Shaping a minibinder to an IrrE-like domain

An arginine on a loop stands out from the acidic, glycine-rich loops and hydrophobic strand residues at this site on the IrrE N-terminal-like domain-containing protein from Staphylococcaceae. The binder is a helical protein of 94 residues. All structures and binding outcomes here are computed estimates, and none has been measured.

Target sequence: MYRYEKLIMEYDGKDGIMIDDGRILEGNFEGFYDNGVLLVSKNLAQERKLEVLAEEIAHHYLTYGNILDQTIYINRKFETYARRKAYEILIPSDEIIKLYEFGIRTIHEMSVHFEVTDEFMLDAHNHYRLKLGMPVLPEPEPIFFYL

Starting binder: NKEEEELIIKEMADLVKEFKRRLAEVVKKHKDDDDDDEDEEEDEKEANELYREYVRKVLDLAEKLPPEQRRKVLREALKDIWKSYMNALKQIKQ

Co-folded model of the target and the binder:
């Protein structure tokens, strides 16, 4: 069972979430979120479906969880927070460290493990490096992607 | 066609009203049962099935609207449905 199907099983019906991936979204939109309804376009590649689903799940909990007043950040900042939360859902930083210690150390190897695109894996890695910084991981051998 | 758009918007409002009525029946049935907690899970399932049914009906209906109206009309309907559903779940879980 792919991670996408496992994620659907985990969140569909939880906390007012209803997931529908049986329709093609107009305007080349990949995903949609509004008031507990999460749409993932039917015509996406498997890895992209997982990324889009995680982003829409993140939208729900940023809105529903009352963490921030998102009416001020509806535009670009809200989308940024949702994408960052998607990294945490799909690619926990401690799992990256475990893969590195196991000898899996390239972006492509990790993206295959997490069932995401290389682009998403690279973006997640860069997010964690900026957030955690080199001082958080003082060891000289950080995770290497696409050398 | 504006006449078609007005009919769709009216049908949307009717779907939301029907959802609320049927959902209230589930909550009333739950409260009228003076039973143990085992019926709670079945009533939550029934409420969830109604929620999913009406969300799908609303989504299908909204696709008939021009894109410029679709998002606004859909948002209002989904907001009502979601608020009613979450409130019903709260009442069932009490």
């Amino acid at each position: 069972m792919y991670r996408y199907e496992k994620l659907i099983m985990e969140y569909d019906g939880k906390d007012g979430i209803m997931i529908d991936d049986g329709r093609i979204l107009e305007g080349n939109f990949e995903g949609f979120y509004d008031n507990g309804v999460l749409l993932v376009s039917k015509n996406l590649a498997q890895e992209r479906k997982l990324e889009v689903l995680a982003e829409e799940i993140a939208h729900h909990y940023l809105t529903y969880g009352n963490i921030l007043d998102q009416t001020i950040y509806i535009n670009r900042k809200f989308e940024t927070y949702a994408r960052r939360k998607a990294y945490e859902i799909l690619i926990p930083s401690d799992e990256i460290i475990k893969l590195y210690e196991f000898g899996i150390r390239t972006i492509h190897e990790m993206s295959v493990h997490f069932e995401v695109t290389d682009e998403f894996m690279l973006d997640a890695h860069n997010h964690y490096r900026l957030k955690l910084g080199m001082p958080v991981l003082p060891e000289p051998e950080p995770i290497f992607f696409y050398l | 066609n504006k006449e078609e758009e007005e009919l769709i918007i009216k049908e949307m409002a009717d779907l939301v009203k029907e959802f609320k009525r049927r959902l209230a029946e589930v909550v009333k049935k739950h409260k009228d049962d003076d039973d143990d907690d085992e019926d709670e899970e079945e009533d939550e399932k029934e409420a969830n099935e109604l929620y999913r049914e009406y969300v799908r009906k609303v989504l299908d209906l909204a696709e008939k609207l021009p894109p410029e109206q679709r998002r606004k009309v859909l948002r209002e309907a989904l907001k009502d449905i979601w608020k009613s559903y979450m409130n019903a779940l709260k009442q069932i879980k009490q």

Every mutation is made in the binder, on the best design so far, called the working design. Abbreviated residues, such as Arg23, belong to the target unless assigned to the binder.

1. The first design changes arginine 52 to leucine, leucine 59 to tyrosine, glutamate 63 to tryptophan and tryptophan 82 to alanine. On helix 2, the arginine pairs with Asp12 and lies against Met18, the leucine meets Arg23 and Leu39, and the glutamate pairs with Arg23. On helix 3, the tryptophan covers Asn35, Gly36, His60 and Tyr64. Predicted affinity decreases sharply. No reliable pose emerges, plausibly because salt bridges and a broad aromatic surface vanish together.

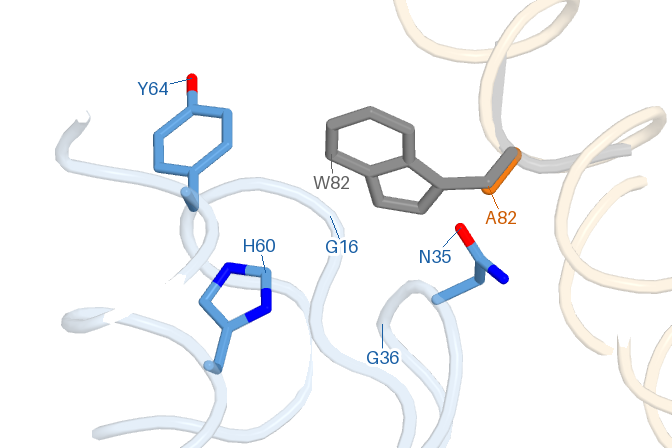
Tryptophan 82 to alanine, superimposed on the earlier pose near His60 and Tyr64, with the old side chain gray, the new orange and target residues blue. Here and below, any dashes link polar atoms that lie close in one sampled model; the text counts only contacts that most of the models share.

2. Tyrosine 51 to glutamine replaces a hydrogen-bond donor to the Gly16 backbone, and tryptophan 82 to phenylalanine shrinks the ring against His60 and Tyr64. This is a better predicted binder and becomes the working design. The glutamine only grazes Gly16, while the phenylalanine keeps the tryptophan's partners and adds Gly16. The smaller ring may fit more snugly, although the mutations are not separated.

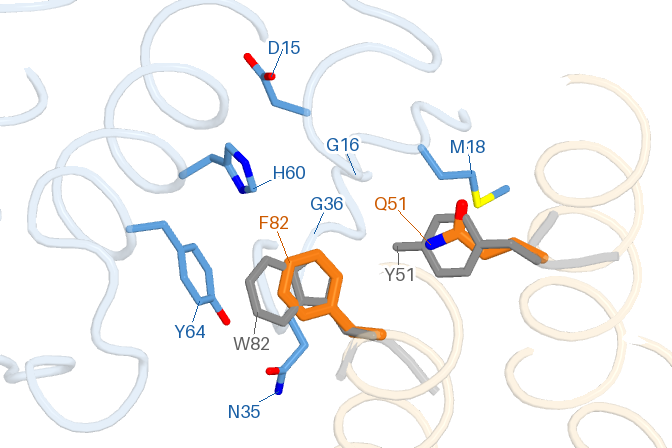
Tryptophan 82 to phenylalanine and tyrosine 51 to glutamine, with Gly16, His60 and Tyr64.

3. Arginine 52 to glutamate and arginine 70 to asparagine alter the partners of Asp12 and Glu26. They accompany lysine 79 to tyrosine, against Asn35, and phenylalanine 82 to threonine, against His60 and Tyr64. The modelled interface deteriorates severely. The binder cannot be placed with confidence, and an acid facing Asp12 is one likely contributor.

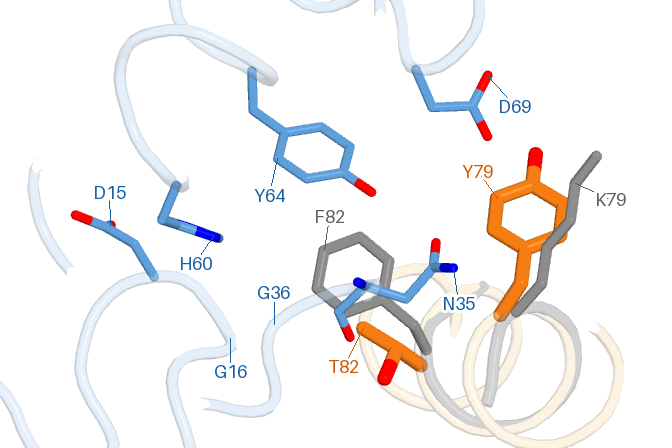
Phenylalanine 82 to threonine and lysine 79 to tyrosine, overlaid on the earlier pose near Asn35 and His60.

4. Glutamate 63 to tryptophan replaces a salt-bridge partner of Arg23, and lysine 79 to arginine changes a neighbour of Asn35. The pair is predicted to diminish binding. The arginine still meets Asn35 and the tryptophan rests on Arg23, Leu25 and Leu39, but the binder's Leu59 leaves Arg23 and its Arg71 leaves Phe32 and Asp34. The new packing apparently cannot repay these losses.

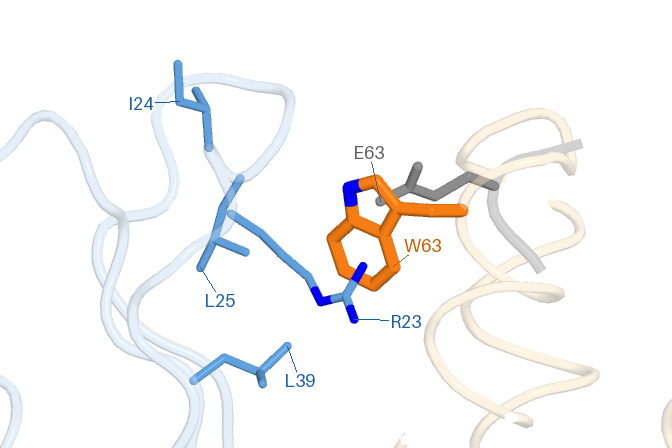
Glutamate 63 to tryptophan, with Arg23, Leu25 and Leu39.

5. Leucine 59 to methionine, against Arg23 and Leu39, is combined with phenylalanine 82 to glutamine, against His60 and Tyr64. The result is a far poorer predicted binder. Methionine keeps the leucine's partners. Glutamine hydrogen-bonds to the Gly16 and Asn35 backbone but gives up His60 and Tyr64, and the binder's Arg71 again disengages. Together these losses probably outweigh the new bonds.

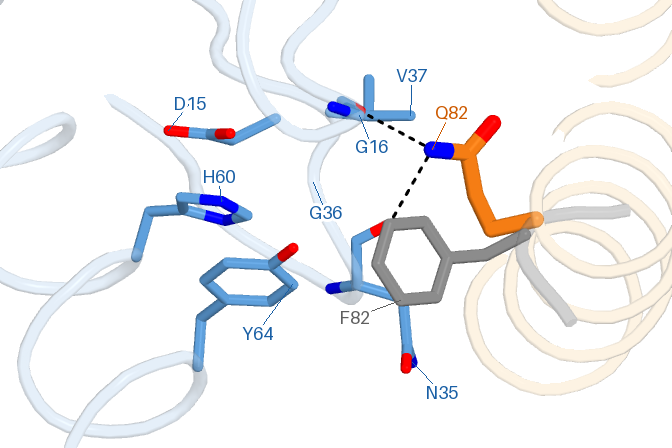
Phenylalanine 82 to glutamine, with Gly16, Asn35, His60 and Tyr64.

6. Asparagine 1 to serine lies away from the interface, while proline 67 to leucine, on helix 3, changes a residue that brushes Glu26. The mutations are predicted to be tolerated, with little change, and are not retained. Leucine settles against Glu26, a contact perhaps too peripheral to matter.

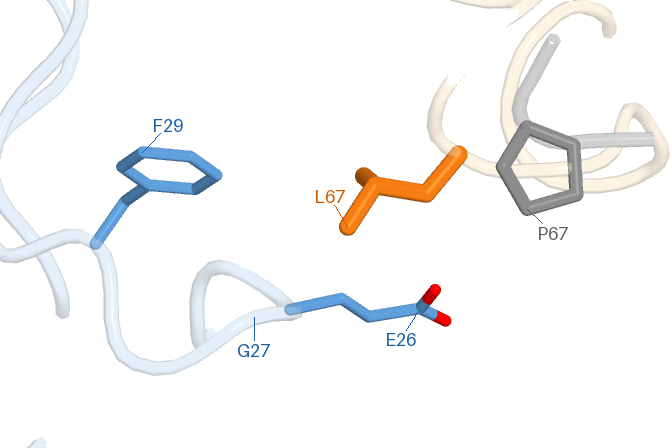
Proline 67 to leucine, with Glu26, Gly27 and Phe29.

7. Helix 3 receives proline 67 to valine near Glu26, arginine 75 to leucine at a salt bridge with Asp34, leucine 78 to tyrosine against Val37, and lysine 79 to methionine against Asn35. Predicted affinity decreases greatly. The pose is uncertain; Asp34 may suffer from facing a greasier surface without its polar partner.

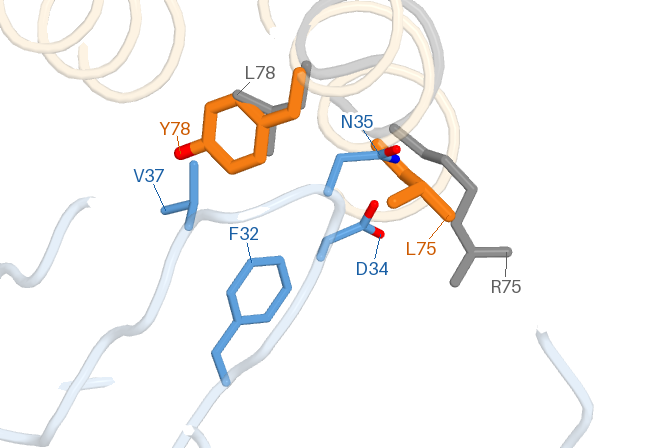
Arginine 75 to leucine and leucine 78 to tyrosine, placed on the earlier pose near Asp34 and Val37.

8. This design carries arginine 52 to lysine opposite Asp12, leucine 59 to methionine against Leu39, arginine 71 to alanine where it meets Phe32 and Asp34, and phenylalanine 82 to methionine against His60 and Tyr64. The combination is predicted to be highly damaging. No dependable pose is found, so even largely conservative substitutions seem costly when spread across several contact points.

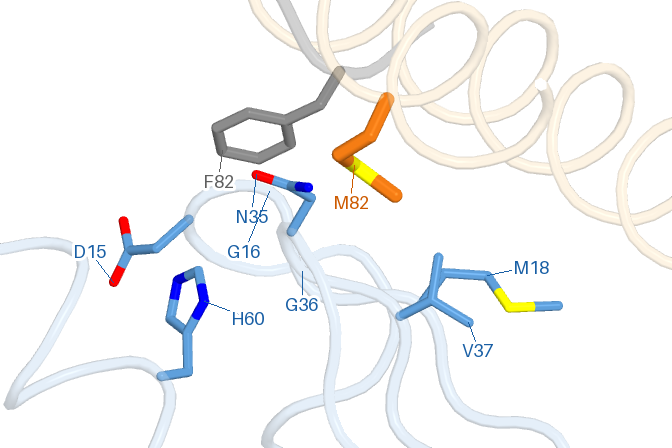
Phenylalanine 82 to methionine, with Gly16, Asn35 and His60.

9. Asparagine 48 to leucine and glutamine 51 to serine alter glancing contacts with Gly13 and Gly16. With them come arginine 75 to lysine, opposite Asp34, and leucine 78 to glutamine, against Val37. The modelled interface deteriorates markedly. The binder's placement is unresolved, but a polar amide is probably a poor cover for Val37.

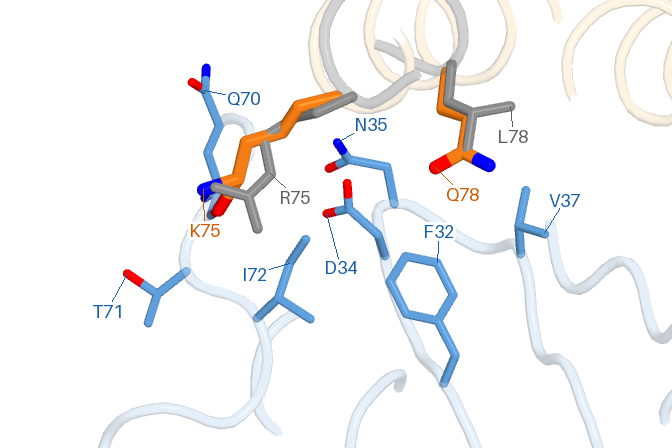
Leucine 78 to glutamine and arginine 75 to lysine, with Phe32, Asp34 and Val37.

10. Arginine 52 to asparagine and arginine 70 to glutamate replace the partners of Asp12 and Glu26, alongside leucine 78 to arginine at Val37 and lysine 79 to methionine at Asn35. This is a much poorer predicted binder. It has no trustworthy pose, consistent with repulsion from Glu26 and a charge forced against hydrophobic surface.

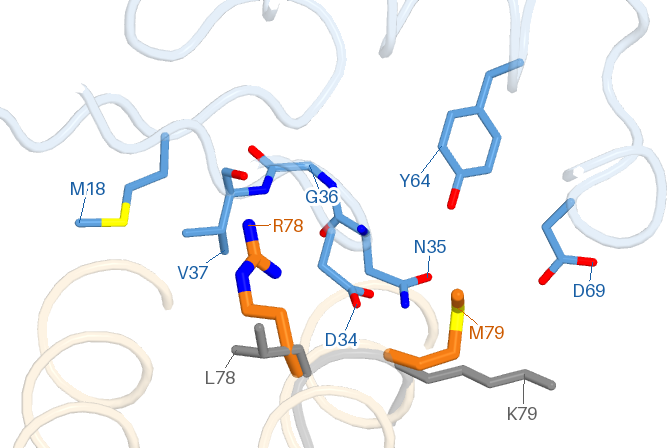
Leucine 78 to arginine and lysine 79 to methionine, mapped onto the earlier pose near Asn35 and Val37.

11. Lysine 45 to arginine and glutamate 76 to lysine affect residues without lasting target contacts. They join proline 67 to leucine, near Glu26, and arginine 75 to histidine, at the Asp34 salt bridge. The set is predicted to be advantageous and becomes the working design. Histidine hydrogen-bonds to and lies against Asp34, which the binder's Leu78 now also reaches, although its Arg71 disengages. The new leucine only skims Glu26 and Gly27. A closer fit around Asp34 may be responsible, as may added positive charge near acidic loops.

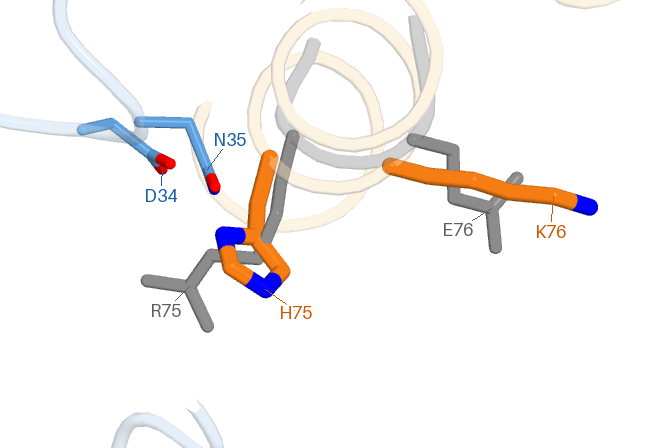
Arginine 75 to histidine and glutamate 76 to lysine, with Asp34 and Asn35.

12. Glutamate 63 to asparagine neutralises a partner of Arg23. It comes with leucine 67 to isoleucine near Glu26, leucine 78 to phenylalanine against Asp34 and Val37, and lysine 79 to leucine against Asn35. Predicted affinity decreases. Phenylalanine additionally reaches Phe32, but asparagine hardly meets Arg23, and the binder's Met86 leaves Tyr64. The missing salt bridge is a likely cost.

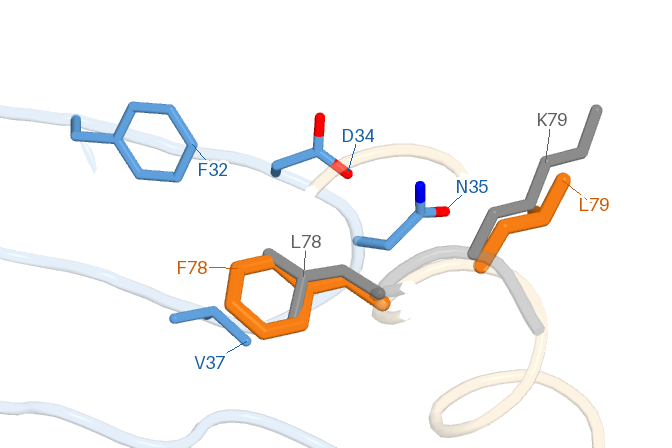
Leucine 78 to phenylalanine and lysine 79 to leucine, with Phe32, Asn35 and Val37.

13. Leucine 78 to phenylalanine, against Asp34 and Val37, is paired with phenylalanine 82 to lysine, against His60 and Tyr64. Predicted affinity is essentially unchanged, and the working design stands. Lysine abandons those rings but hydrogen-bonds to the Gly16 backbone, while the new phenylalanine gains Phe32. These gains may offset the lost packing, which includes contacts from the binder's Lys79 and Met86.

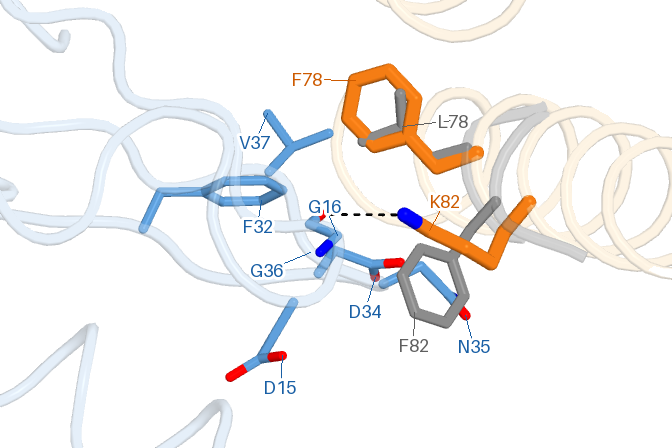
Phenylalanine 82 to lysine and leucine 78 to phenylalanine, with Gly16, Phe32 and Val37.

14. Histidine 75 to alanine replaces the hydrogen-bond partner of Asp34, and phenylalanine 82 to leucine replaces the ring spanning Gly16 to Tyr64. The changes are predicted to diminish binding. Alanine only brushes Asp34 and Asn35, and leucine retains just Asn35, so contact appears to be lost without compensation.

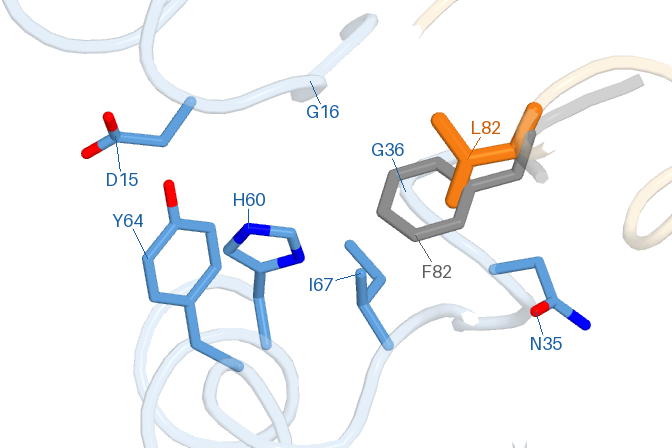
Phenylalanine 82 to leucine, with Asn35, His60 and Tyr64.

15. Methionine 12 to glutamine and aspartate 37 to glutamate lie outside the interface. On helix 2, valine 55 to arginine changes a residue resting on Met18 and Val37, and arginine 56 to threonine one that grazes Met18 and Arg23. The modelled interface improves, giving a new working design. Arginine keeps the valine's partners, adds Gly36 and hydrogen-bonds to the Gly16 and Asn35 backbone; the binder's Leu59 gains Val37. Threonine remains marginal. Arginine's hydrocarbon stem and hydrogen-bonding tip offer the likeliest explanation, though it is not tested alone.

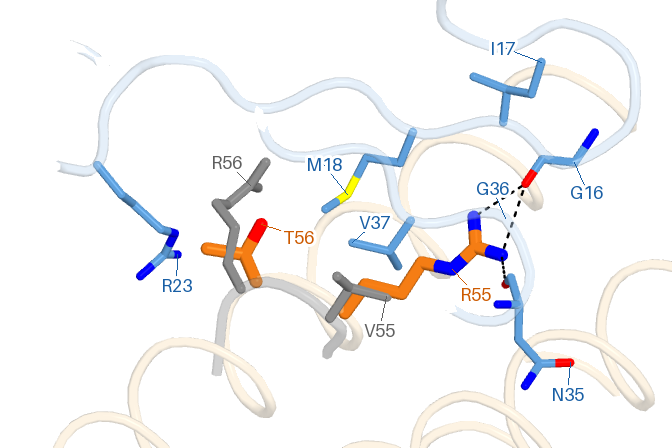
Valine 55 to arginine and arginine 56 to threonine, with Gly16, Met18, Asn35 and Val37.

16. Arginine 52 to glutamate and arginine 55 to glutamate reverse the charges facing Asp12 and the Gly16 and Asn35 backbone. Leucine 67 to alanine trims a residue now against Glu26 and Phe29, and phenylalanine 82 to valine shortens the one reaching His60. The set is predicted to be severely damaging. No convincing pose remains, plausibly because carboxylates repel Asp12 and cannot donate hydrogen bonds to backbone carbonyls.

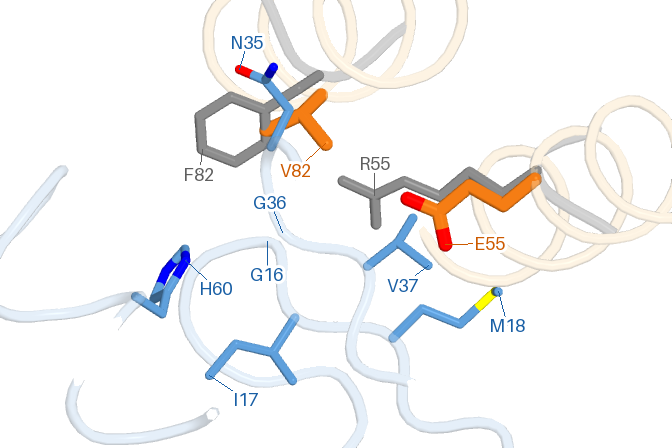
Arginine 55 to glutamate and phenylalanine 82 to valine, superimposed on the earlier pose near Gly16, Asn35 and His60.

17. Glutamine 51 to glutamate acidifies a residue that skims Met18, and glutamate 63 to aspartate shortens a partner of Arg23. Predicted affinity decreases steeply. The salt bridge survives, the new glutamate grazes Gly16, and the binder's Met86 leaves Asp15. These contacts do not explain so large a fall, though extra negative charge near Asp12 and Asp15 could contribute.

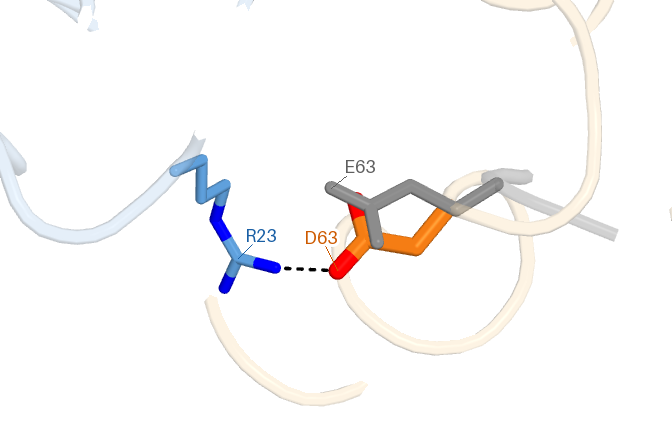
Glutamate 63 to aspartate, with Arg23.

The best design overall is design 15, which accumulates the mutations of designs 2, 11 and 15. It is a far better predicted binder than the start, with a confidently modelled interface.

Final binder: NKEEEELIIKEQADLVKEFKRRLAEVVKKHKDDDDDEEDEEEDEREANELQREYRTKVLDLAEKLPLEQRRKVLHKALKDIFKSYMNALKQIKQ

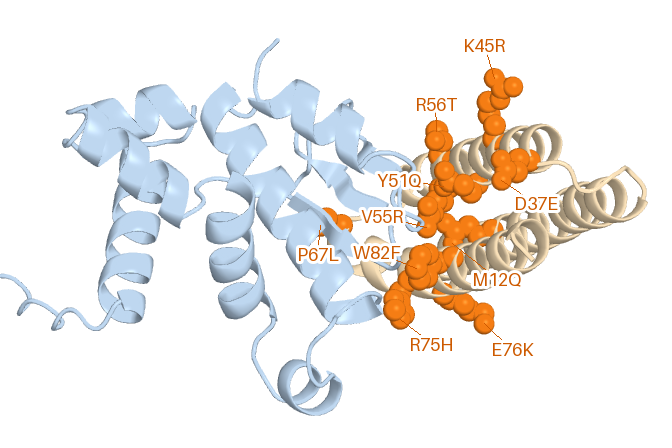
The final complex, with the target pale blue, the binder pale orange and side chains that differ from the start as orange spheres.

The predictions favor complementary charges around a hydrophobic centre, though combined mutations leave individual contributions uncertain. On the binder's helix 2, they favor arginine at 52 for Asp12, arginine at 55 to cross Met18 and Val37 and reach the loop backbone, leucine at 59 against Val37 and Leu39, and aspartate at 60 with glutamate at 63 for Arg23.

On helix 3, they favor arginine at 70 for Glu26, histidine at 75 for Asp34, a hydrophobic residue at 78 over Val37, and phenylalanine at 82 against Gly16, Asn35, Gly36 and His60. Lysine at 82 is tolerated in the company of phenylalanine at 78. The binder's Leu67, Lys79, Tyr85 and Met86 complete the rim. The computed results argue against acids at binder positions 51, 52, 55 and 70, polar groups at 78, small residues at 82, and replacement of the arginine at 52 or the glutamate at 63.